# Antibody swaps at a helical face of a DUF2007 protein

An aspartate projects from a helix of the target, a bacterial DUF2007 domain-containing protein, with an arginine beside it and a hydrophobic patch nearby. The binder that faces it is an antibody Fv, with a heavy chain (HC) and a light chain (LC). Every structure and binding outcome described here is predicted by computation, and none has been measured.

Target sequence: MENNSNFKKVATLENEIEAGLLDSILNDRNIPHAICSYNDLVYDGIYQMVKGWGYVSSTDFYSQEIVDILNDIRKSSNDD

Starting design: VH: DVQLKQSGPGLVQPSQSLSITCTVSGFSLTSYDVHWVRQSPGKGLEWLGVIFSDGNTNYNAAFISRLTISKDNSKSQVFFKMNSLQANDTGIYYCGRTDLDYRMDYWGQGTSVTVSS VL: DIQMTQTTSSLSASLGDRVTISCRASQDIRFRLNWYQQKPDGTVKLLIYYALLLQSGVPSRFSGSGSGTDYSLTISNLEQEDIATYFCQQHNSYPLTFGGGTKLEIK

Backbone model:
Amino acid sequence: MENNSNFKKVATLENEIEAGLLDSILNDRNIPHAICSYNDLVYDGIYQMVKGWGYVSSTDFYSQEIVDILNDIRKSSNDD
Amino acid sequence: DVQLKQSGPGLVQPSQSLSITCTVSGFSLTSYDVHWVRQSPGKGLEWLGVIFSDGNTNYNAAFISRLTISKDNSKSQVFFKMNSLQANDTGIYYCGRTDLDYRMDYWGQGTSVTVSS
Amino acid sequence: DIQMTQTTSSLSASLGDRVTISCRASQDIRFRLNWYQQKPDGTVKLLIYYALLLQSGVPSRFSGSGSGTDYSLTISNLEQEDIATYFCQQHNSYPLTFGGGTKLEIK
């Protein structure tokens, strides 16, 4: 089965902490996903100018649930 | 309103069994897992086991030989039974629920258990 | 089994202070850590889950931080009602394990 062939970018991730937290939650819920940092896409001598740390991808079926979880993570990080 | 209410005897003689019933309201036992934790002066908080929403269980290896957790979904009750109690089993016993985020967001009030000689 | 260590067993602080309670896991638990408050009457309340996320209904003066093996609970603007013992708990693997607790007293 094409594990990543049905995956589309769901959201941009702003930092490594939220990416790691999201990964742990999604794994515990058995939600298929992939997390990629833009640092993993570095070319020789070229650093990406893309906003954010990376992205999460998944199937369409799970996209809204992932967005909802990510919003909850961001709501807690915006405190103080 | 989510509640977990505990009942059962507070004083137990050595070698006897402890039985505690955790009666839940405000949620279904088919949707949440229920954990048991005790607190003792010598060992602090110890996880004892869990009964999952599907009825399967997982027990702390230190207690598996004498602990049984079961439930009746239709009565909203979880049953805790531990055999062969000794003095070091004295403590406060709690039930608590968890969801998919593995957080015990609601705890029972605790059952104080004293094992006297 | 994963050991959870809270090296500070008790703290004294003044009203309005900012306090930080530490918790260390014997291995990487990847944010799978909860913080609980136990009041003197034995009542237990969840404060923080997944190391960083504030439980609904908990005042925002409580916050969690950390990653890997090192985690902390911070209480800002300490209030009288914060007199309690605070426990960390990991859910990375069974058996679930708790730190030894940190008792907070207010002068």

Numbering runs sequentially along each chain, and residues without an HC or LC label belong to the target.

In the starting model, that aspartate, D28, meets LC R32, LC Y50 and HC Y102, while its neighbour R29 pairs with HC D101. LC F31, LC L52 and LC L53 cover the patch around L21. Each candidate is made from the best design so far, the incumbent, and compared with it.

## LC R30T/R32N

The double swap LC R30T/R32N is predicted to be very harmful, so the starting design stays. In CDR-L1, LC R30 makes a backbone hydrogen bond with S24, while LC R32 rests against S24 and forms a salt bridge with D28. With short, neutral replacements, the antibody cannot be placed reliably. Losing the charge pair is a plausible cause, though the swaps are not separated.

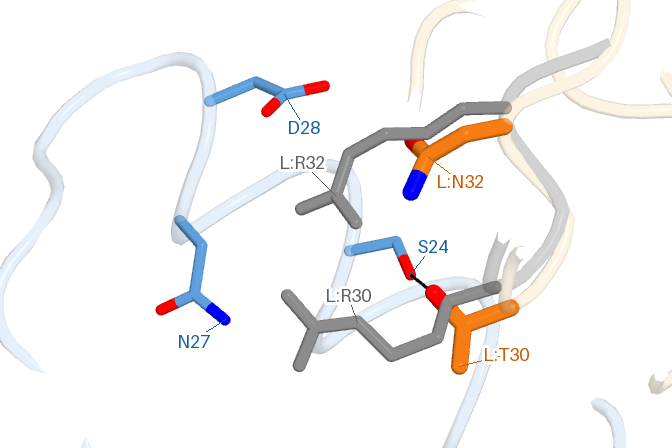
LC R30T/R32N is shown near target S24, N27 and D28, with old side chains gray, new ones orange and target residues blue. Only one of the repeated predictions is pictured each time, with dashes for its possible hydrogen bonds; the text goes by what most predictions agree on, which may be fewer bonds.

## LC R30I/L54V

LC R30I/L54V is predicted to be harmful and is dropped. LC I30 keeps the backbone hydrogen bond with S24. In CDR-L2, however, LC L54 has a backbone hydrogen bond with S76, which the valine only grazes. That loss may explain the result, but removing the arginine could also contribute.

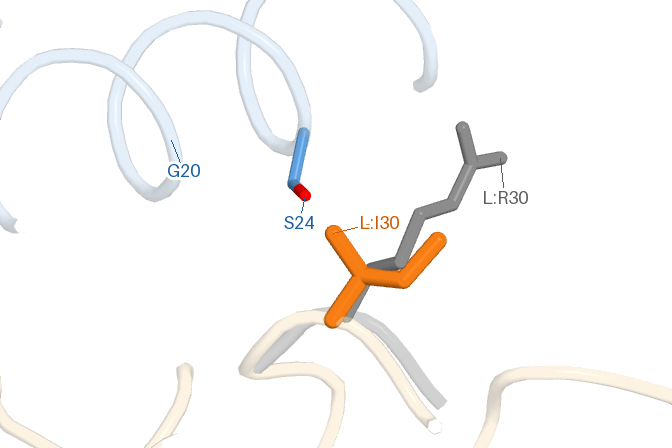
LC R30I appears beside target G20 and S24.

## HC Y102D

For HC Y102D, in CDR-H3, the predicted effect is harmful, and the tyrosine stays. Its ring lies against D28, whereas the new aspartate finds no lasting partner. The swap removes a broad surface and introduces a negative charge near another, either of which could be unfavorable.

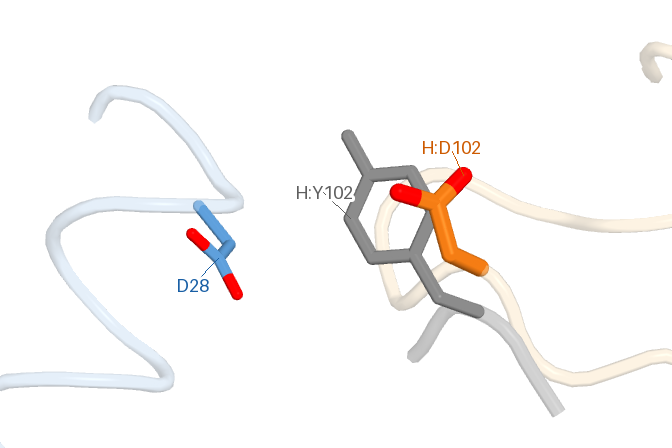
HC Y102D is drawn with target D28.

## HC L100S/D101T

Swapping CDR-H3 neighbours, HC L100S/D101T, is predicted to be severely harmful, and neither change is kept. In the incumbent, HC L100 brushes R29 and HC D101 forms a salt bridge with it. The candidate has no dependable binding geometry. Giving up bulk and charge together may leave the loop too little hold on the helix.

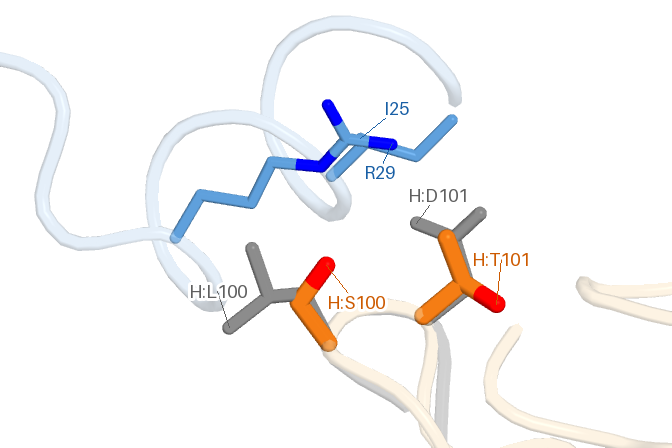
HC L100S/D101T is laid onto the earlier design's pose, near target I25 and R29.

## LC F31S

The CDR-L1 swap LC F31S is predicted to be very harmful and is discarded. Phenylalanine covers I17, G20 and L21, where glycine's lack of a side chain lets a flat ring approach the helix closely. The serine candidate yields no trustworthy complex, probably because a small polar group cannot cover this greasy surface.

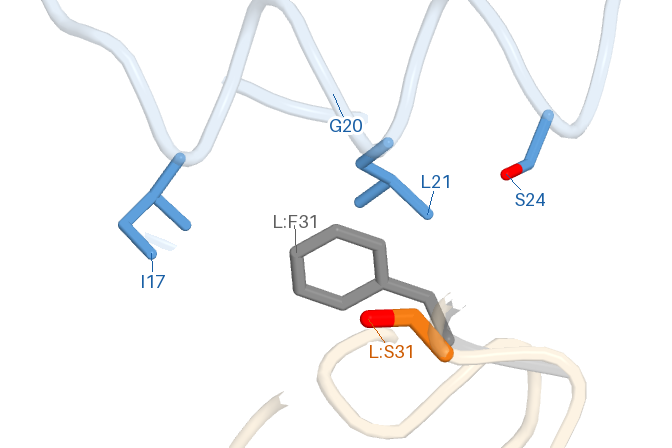
LC F31S is overlaid on the earlier pose, with target I17, G20, L21 and S24.

## HC D101F

HC D101F is predicted to be harmless but brings no clear gain, so the incumbent stands. The salt bridge to R29 disappears, the new ring settles against I25, and HC L100 now leans on R29. Added nonpolar contact appears to repay the lost charge pair, showing how different chemistries can serve one position about equally.

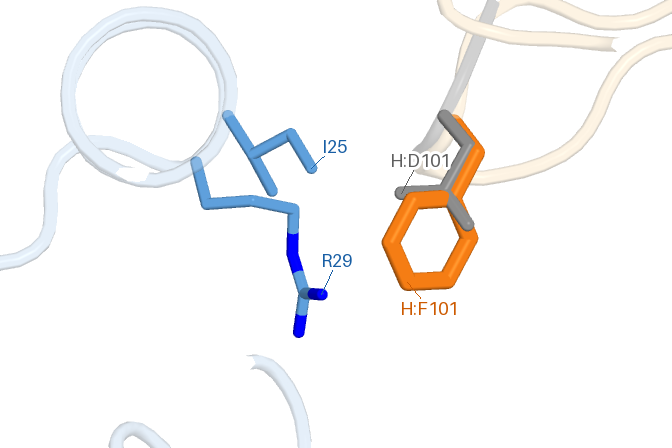
HC D101F is shown beside target I25 and R29.

## HC Y102W with LC L52I

Together, HC Y102W and LC L52I are predicted to be strongly harmful, and both are set aside. The original residues touch D28 and L21, respectively, but the candidate's placement is too uncertain to assign contacts. Tryptophan may be too large, or isoleucine's branch near the backbone may fit poorly. The pairing cannot distinguish these possibilities.

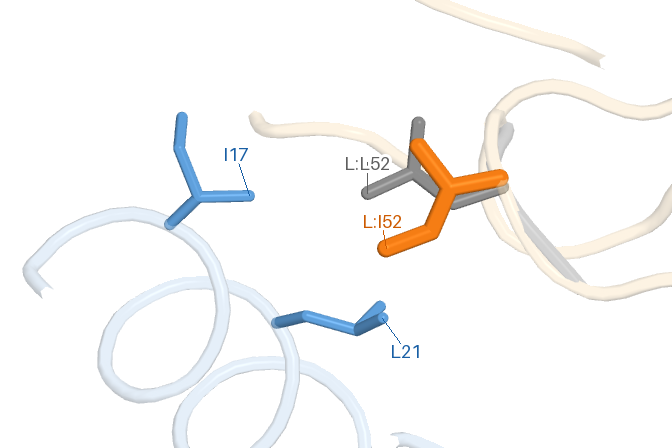
LC L52I is superimposed on the earlier pose, near target I17 and L21.

## LC F31P

With LC F31P, the predicted effect is very harmful, leaving the incumbent unchanged. The ring that covers I17, G20 and L21 is gone, and no reliable arrangement emerges. Proline may distort the loop, but the similar result with serine suggests that losing the aromatic surface is explanation enough.

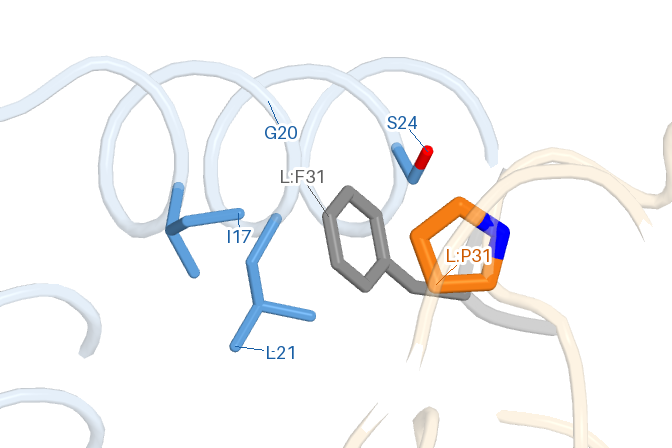
LC F31P is laid onto the earlier pose beside target I17, G20, L21 and S24.

## HC L100R

HC L100R is predicted to be helpful, and this candidate becomes the incumbent. Where leucine only skims R29, arginine lies against it and reaches E65 to form a salt bridge. This puts two positive side chains close together, but the new charge pair and fuller contact apparently outweigh the repulsion. A long side chain can find a partner beyond its nearest neighbour.

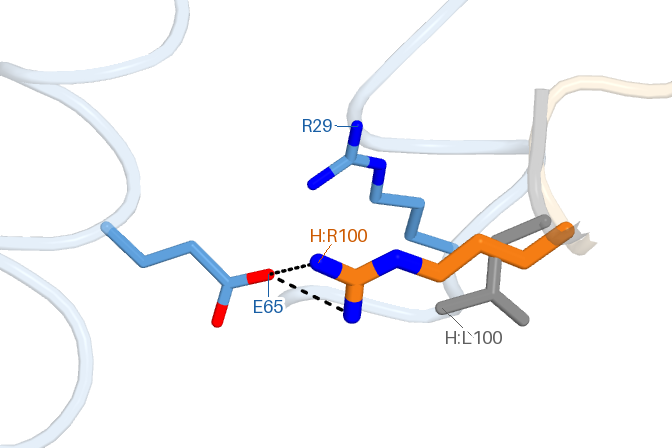
HC L100R is drawn with target R29 and E65.

## HC R100Y with LC R30Q

Combining HC R100Y with LC R30Q is predicted to be very harmful, so both arginines stay. HC Y100 still rests on R29 but loses the salt bridge to E65. LC Q30 keeps the backbone hydrogen bond with S24 but loses a salt bridge to D23 that LC R30 makes in this incumbent. The pattern points to lost charge pairing, without showing which loss matters more.

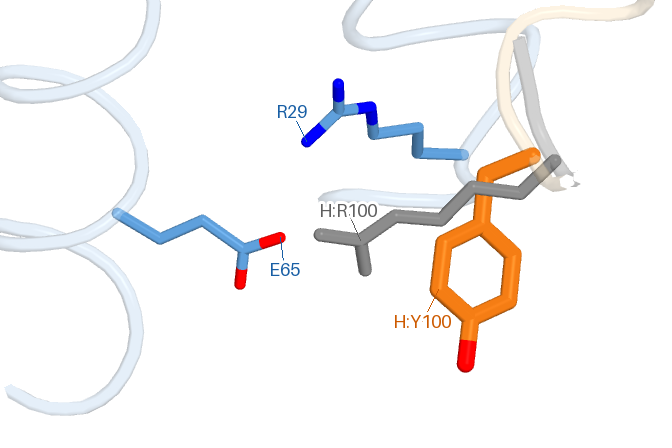
HC R100Y appears near target R29 and E65.

## LC F31G/L53P

LC F31G/L53P is rejected, as it is predicted to be severely harmful. The incumbent's LC F31 covers I17, G20 and L21, and its LC L53, in CDR-L2, spans L21 and I73. The candidate cannot be positioned with confidence. Both swaps remove hydrophobic surface and alter backbone flexibility, so either could be responsible.

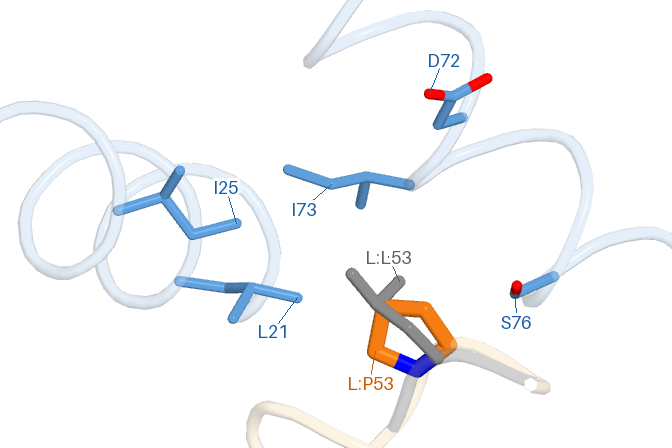
LC L53P is overlaid on the earlier pose, with target L21, I25, D72, I73 and S76.

## LC R32P

The single swap LC R32P is predicted to be harmful and is not adopted. Proline loses the salt bridge to D28 and scarcely reaches S24. Elsewhere, LC R30 loses its backbone hydrogen bond with S24, and LC Y50 and LC L53 come away from L21. The arginine may therefore help seat both light-chain loops.

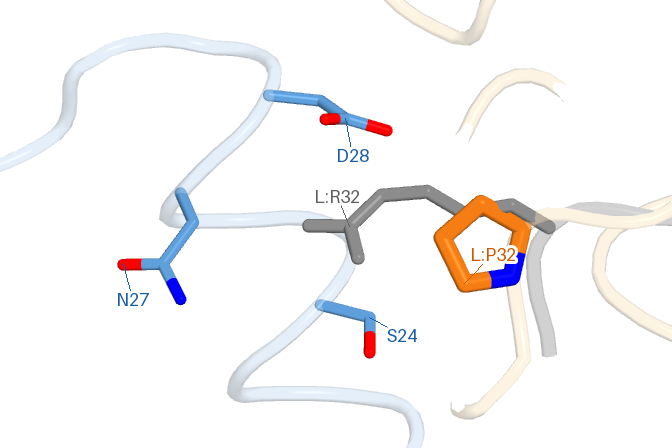
LC R32P is shown with target S24, N27 and D28.

## HC D54N

In CDR-H2, HC D54N is predicted to be harmless, faring about the same as the incumbent, which stays. Neither aspartate nor asparagine makes persistent contact with the target, consistent with a position outside the interface.

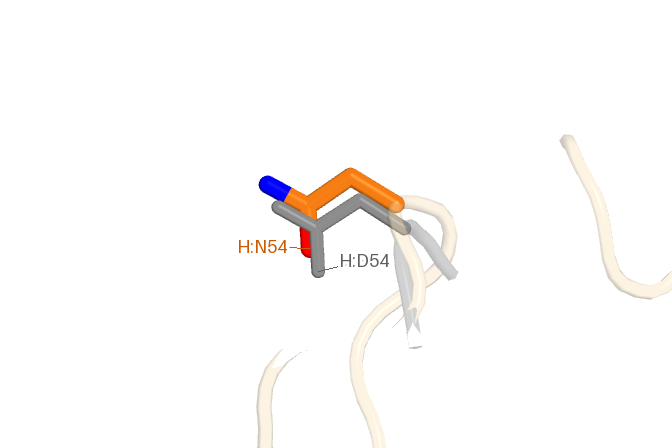
HC D54N is shown with no target residue close enough to draw.

## HC R100Q with LC Y50S

The candidate carrying HC R100Q and LC Y50S goes no further, since the pair is predicted to be very harmful. It removes both the arginine that pairs with E65 and a CDR-L2 tyrosine that lies across L21, S24, I25 and D28, hydrogen bonding to the last. No convincing complex remains, and either loss could contribute.

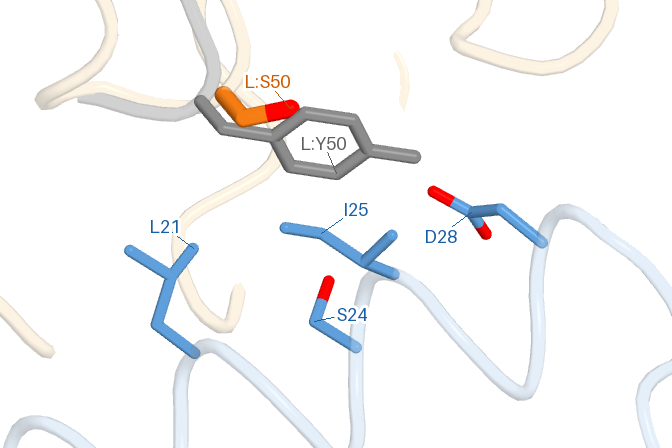
LC Y50S appears beside target L21, S24, I25 and D28.

## LC R32I

LC R32I is predicted to be strongly harmful, and the arginine is retained. Isoleucine still lies against S24 but cannot form the salt bridge with D28. LC H91 gains a hydrogen bond to D28, while LC L54 loses its backbone bond with S76. Since proline also fares poorly here, the lost charge pair is the likely common cause.

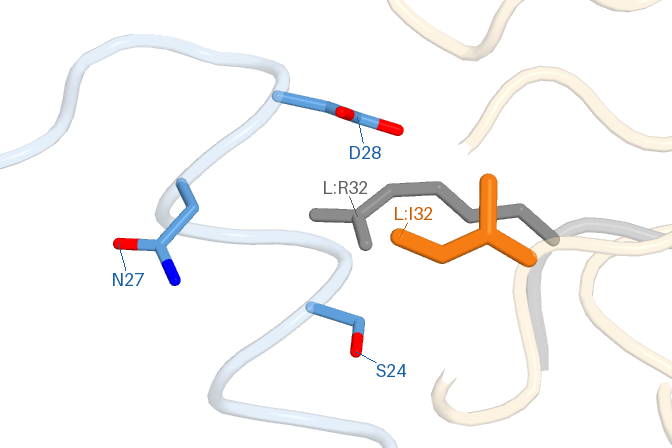
LC R32I is drawn near target S24, N27 and D28.

## HC D54N/Y102H

The pair HC D54N/Y102H is predicted to be helpful, and both swaps join HC L100R in the new incumbent. HC N54 still has no stable target partner, and HC H102 rests against D28 as tyrosine does. Because HC D54N alone changes little, histidine is the likelier source of the gain, although it is not tested alone. Its smaller polar ring may suit the aspartate, but the contacts do not explain the improvement.

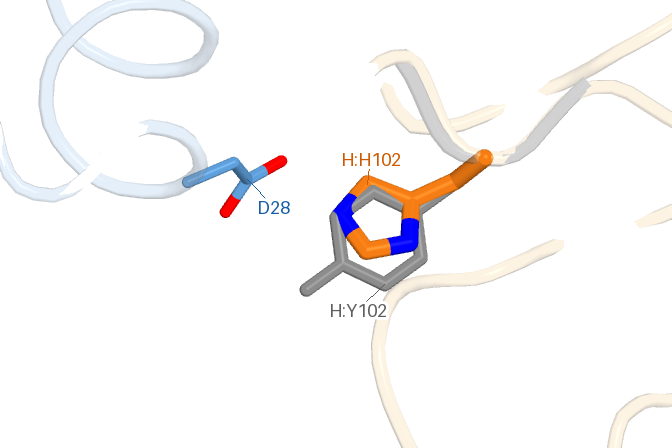
HC Y102H is shown beside target D28.

## LC R30L/F31Y

For LC R30L/F31Y, the predicted effect is very harmful, and the incumbent holds. Leucine cannot reproduce the salt bridge from LC R30 to D23, and tyrosine adds a hydroxyl to the ring that covers I17, G20 and L21. Burying a polar group there could be costly, but with two swaps and no reliable placement, the cause stays open.

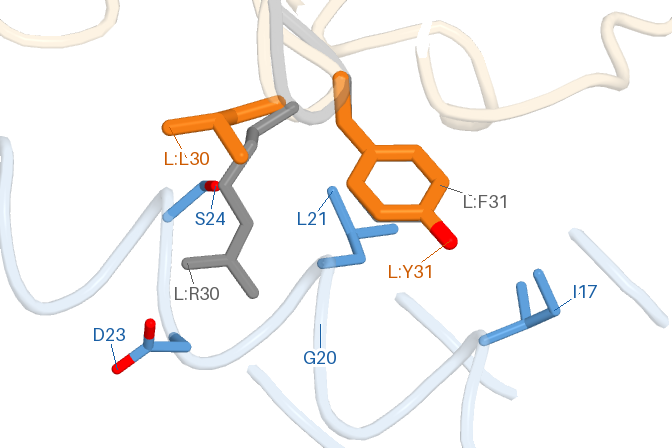
LC R30L/F31Y is laid onto the earlier pose, with target I17, G20, L21, D23 and S24.

## LC Y50V

LC Y50V is predicted to be severely harmful and is not carried forward. Tyrosine spans L21, S24, I25 and D28 and hydrogen bonds to D28, whereas the valine candidate has no well-defined position on the target. Valine is hydrophobic too, so the tyrosine's reach, flat ring or hydroxyl probably matters.

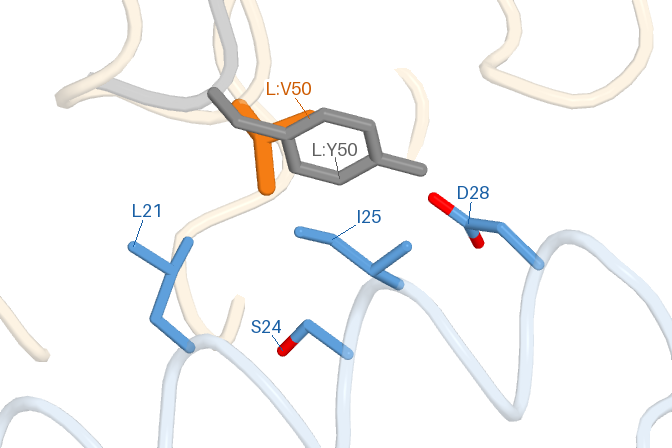
LC Y50V is drawn with target L21, S24, I25 and D28.

## HC D54N/L100R/Y102H

The best design overall carries HC D54N/L100R/Y102H and an unchanged light chain. It is predicted to be far better than the start, with moderate confidence in the modelled interface.

Final design: VH: DVQLKQSGPGLVQPSQSLSITCTVSGFSLTSYDVHWVRQSPGKGLEWLGVIFSNGNTNYNAAFISRLTISKDNSKSQVFFKMNSLQANDTGIYYCGRTDRDHRMDYWGQGTSVTVSS VL: DIQMTQTTSSLSASLGDRVTISCRASQDIRFRLNWYQQKPDGTVKLLIYYALLLQSGVPSRFSGSGSGTDYSLTISNLEQEDIATYFCQQHNSYPLTFGGGTKLEIK

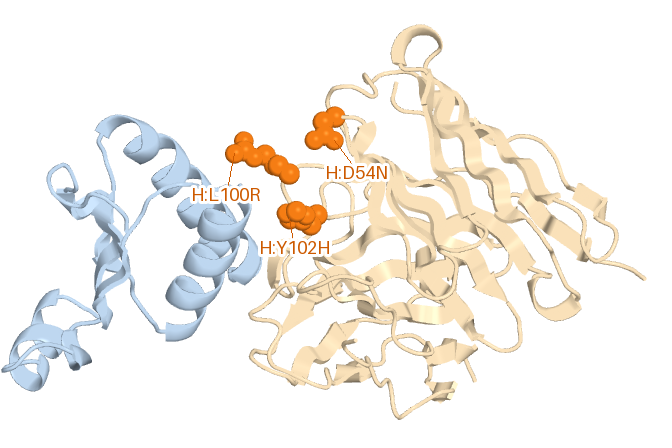
The whole final complex is shown with the target pale blue, the binder pale orange and side chains that differ from the start as orange spheres.

## What this target wants from a binder

The predictions favor hydrophobic cover around L21, bordered by matched charges. The clearest preferences are a nonpolar aromatic ring at LC F31 over I17, G20 and L21, a hydrogen-bonding ring at LC Y50 reaching D28, and a long positive side chain at LC R32 to pair with that aspartate. They also favor keeping LC R30 near D23, the leucines LC L52 and LC L53 on the hydrophobic patch, and LC L54 by S76, although these positions change only in double swaps.

In CDR-H3, the predictions favor HC R100 reaching E65 and, probably, the compact ring of HC H102 against D28. HC position 101 is more tolerant, accepting aspartate for R29 or, in the starting design, phenylalanine for I25.

They disfavor small residues in place of LC F31 or LC Y50, uncharged replacements for LC R32, and an acidic side chain facing D28.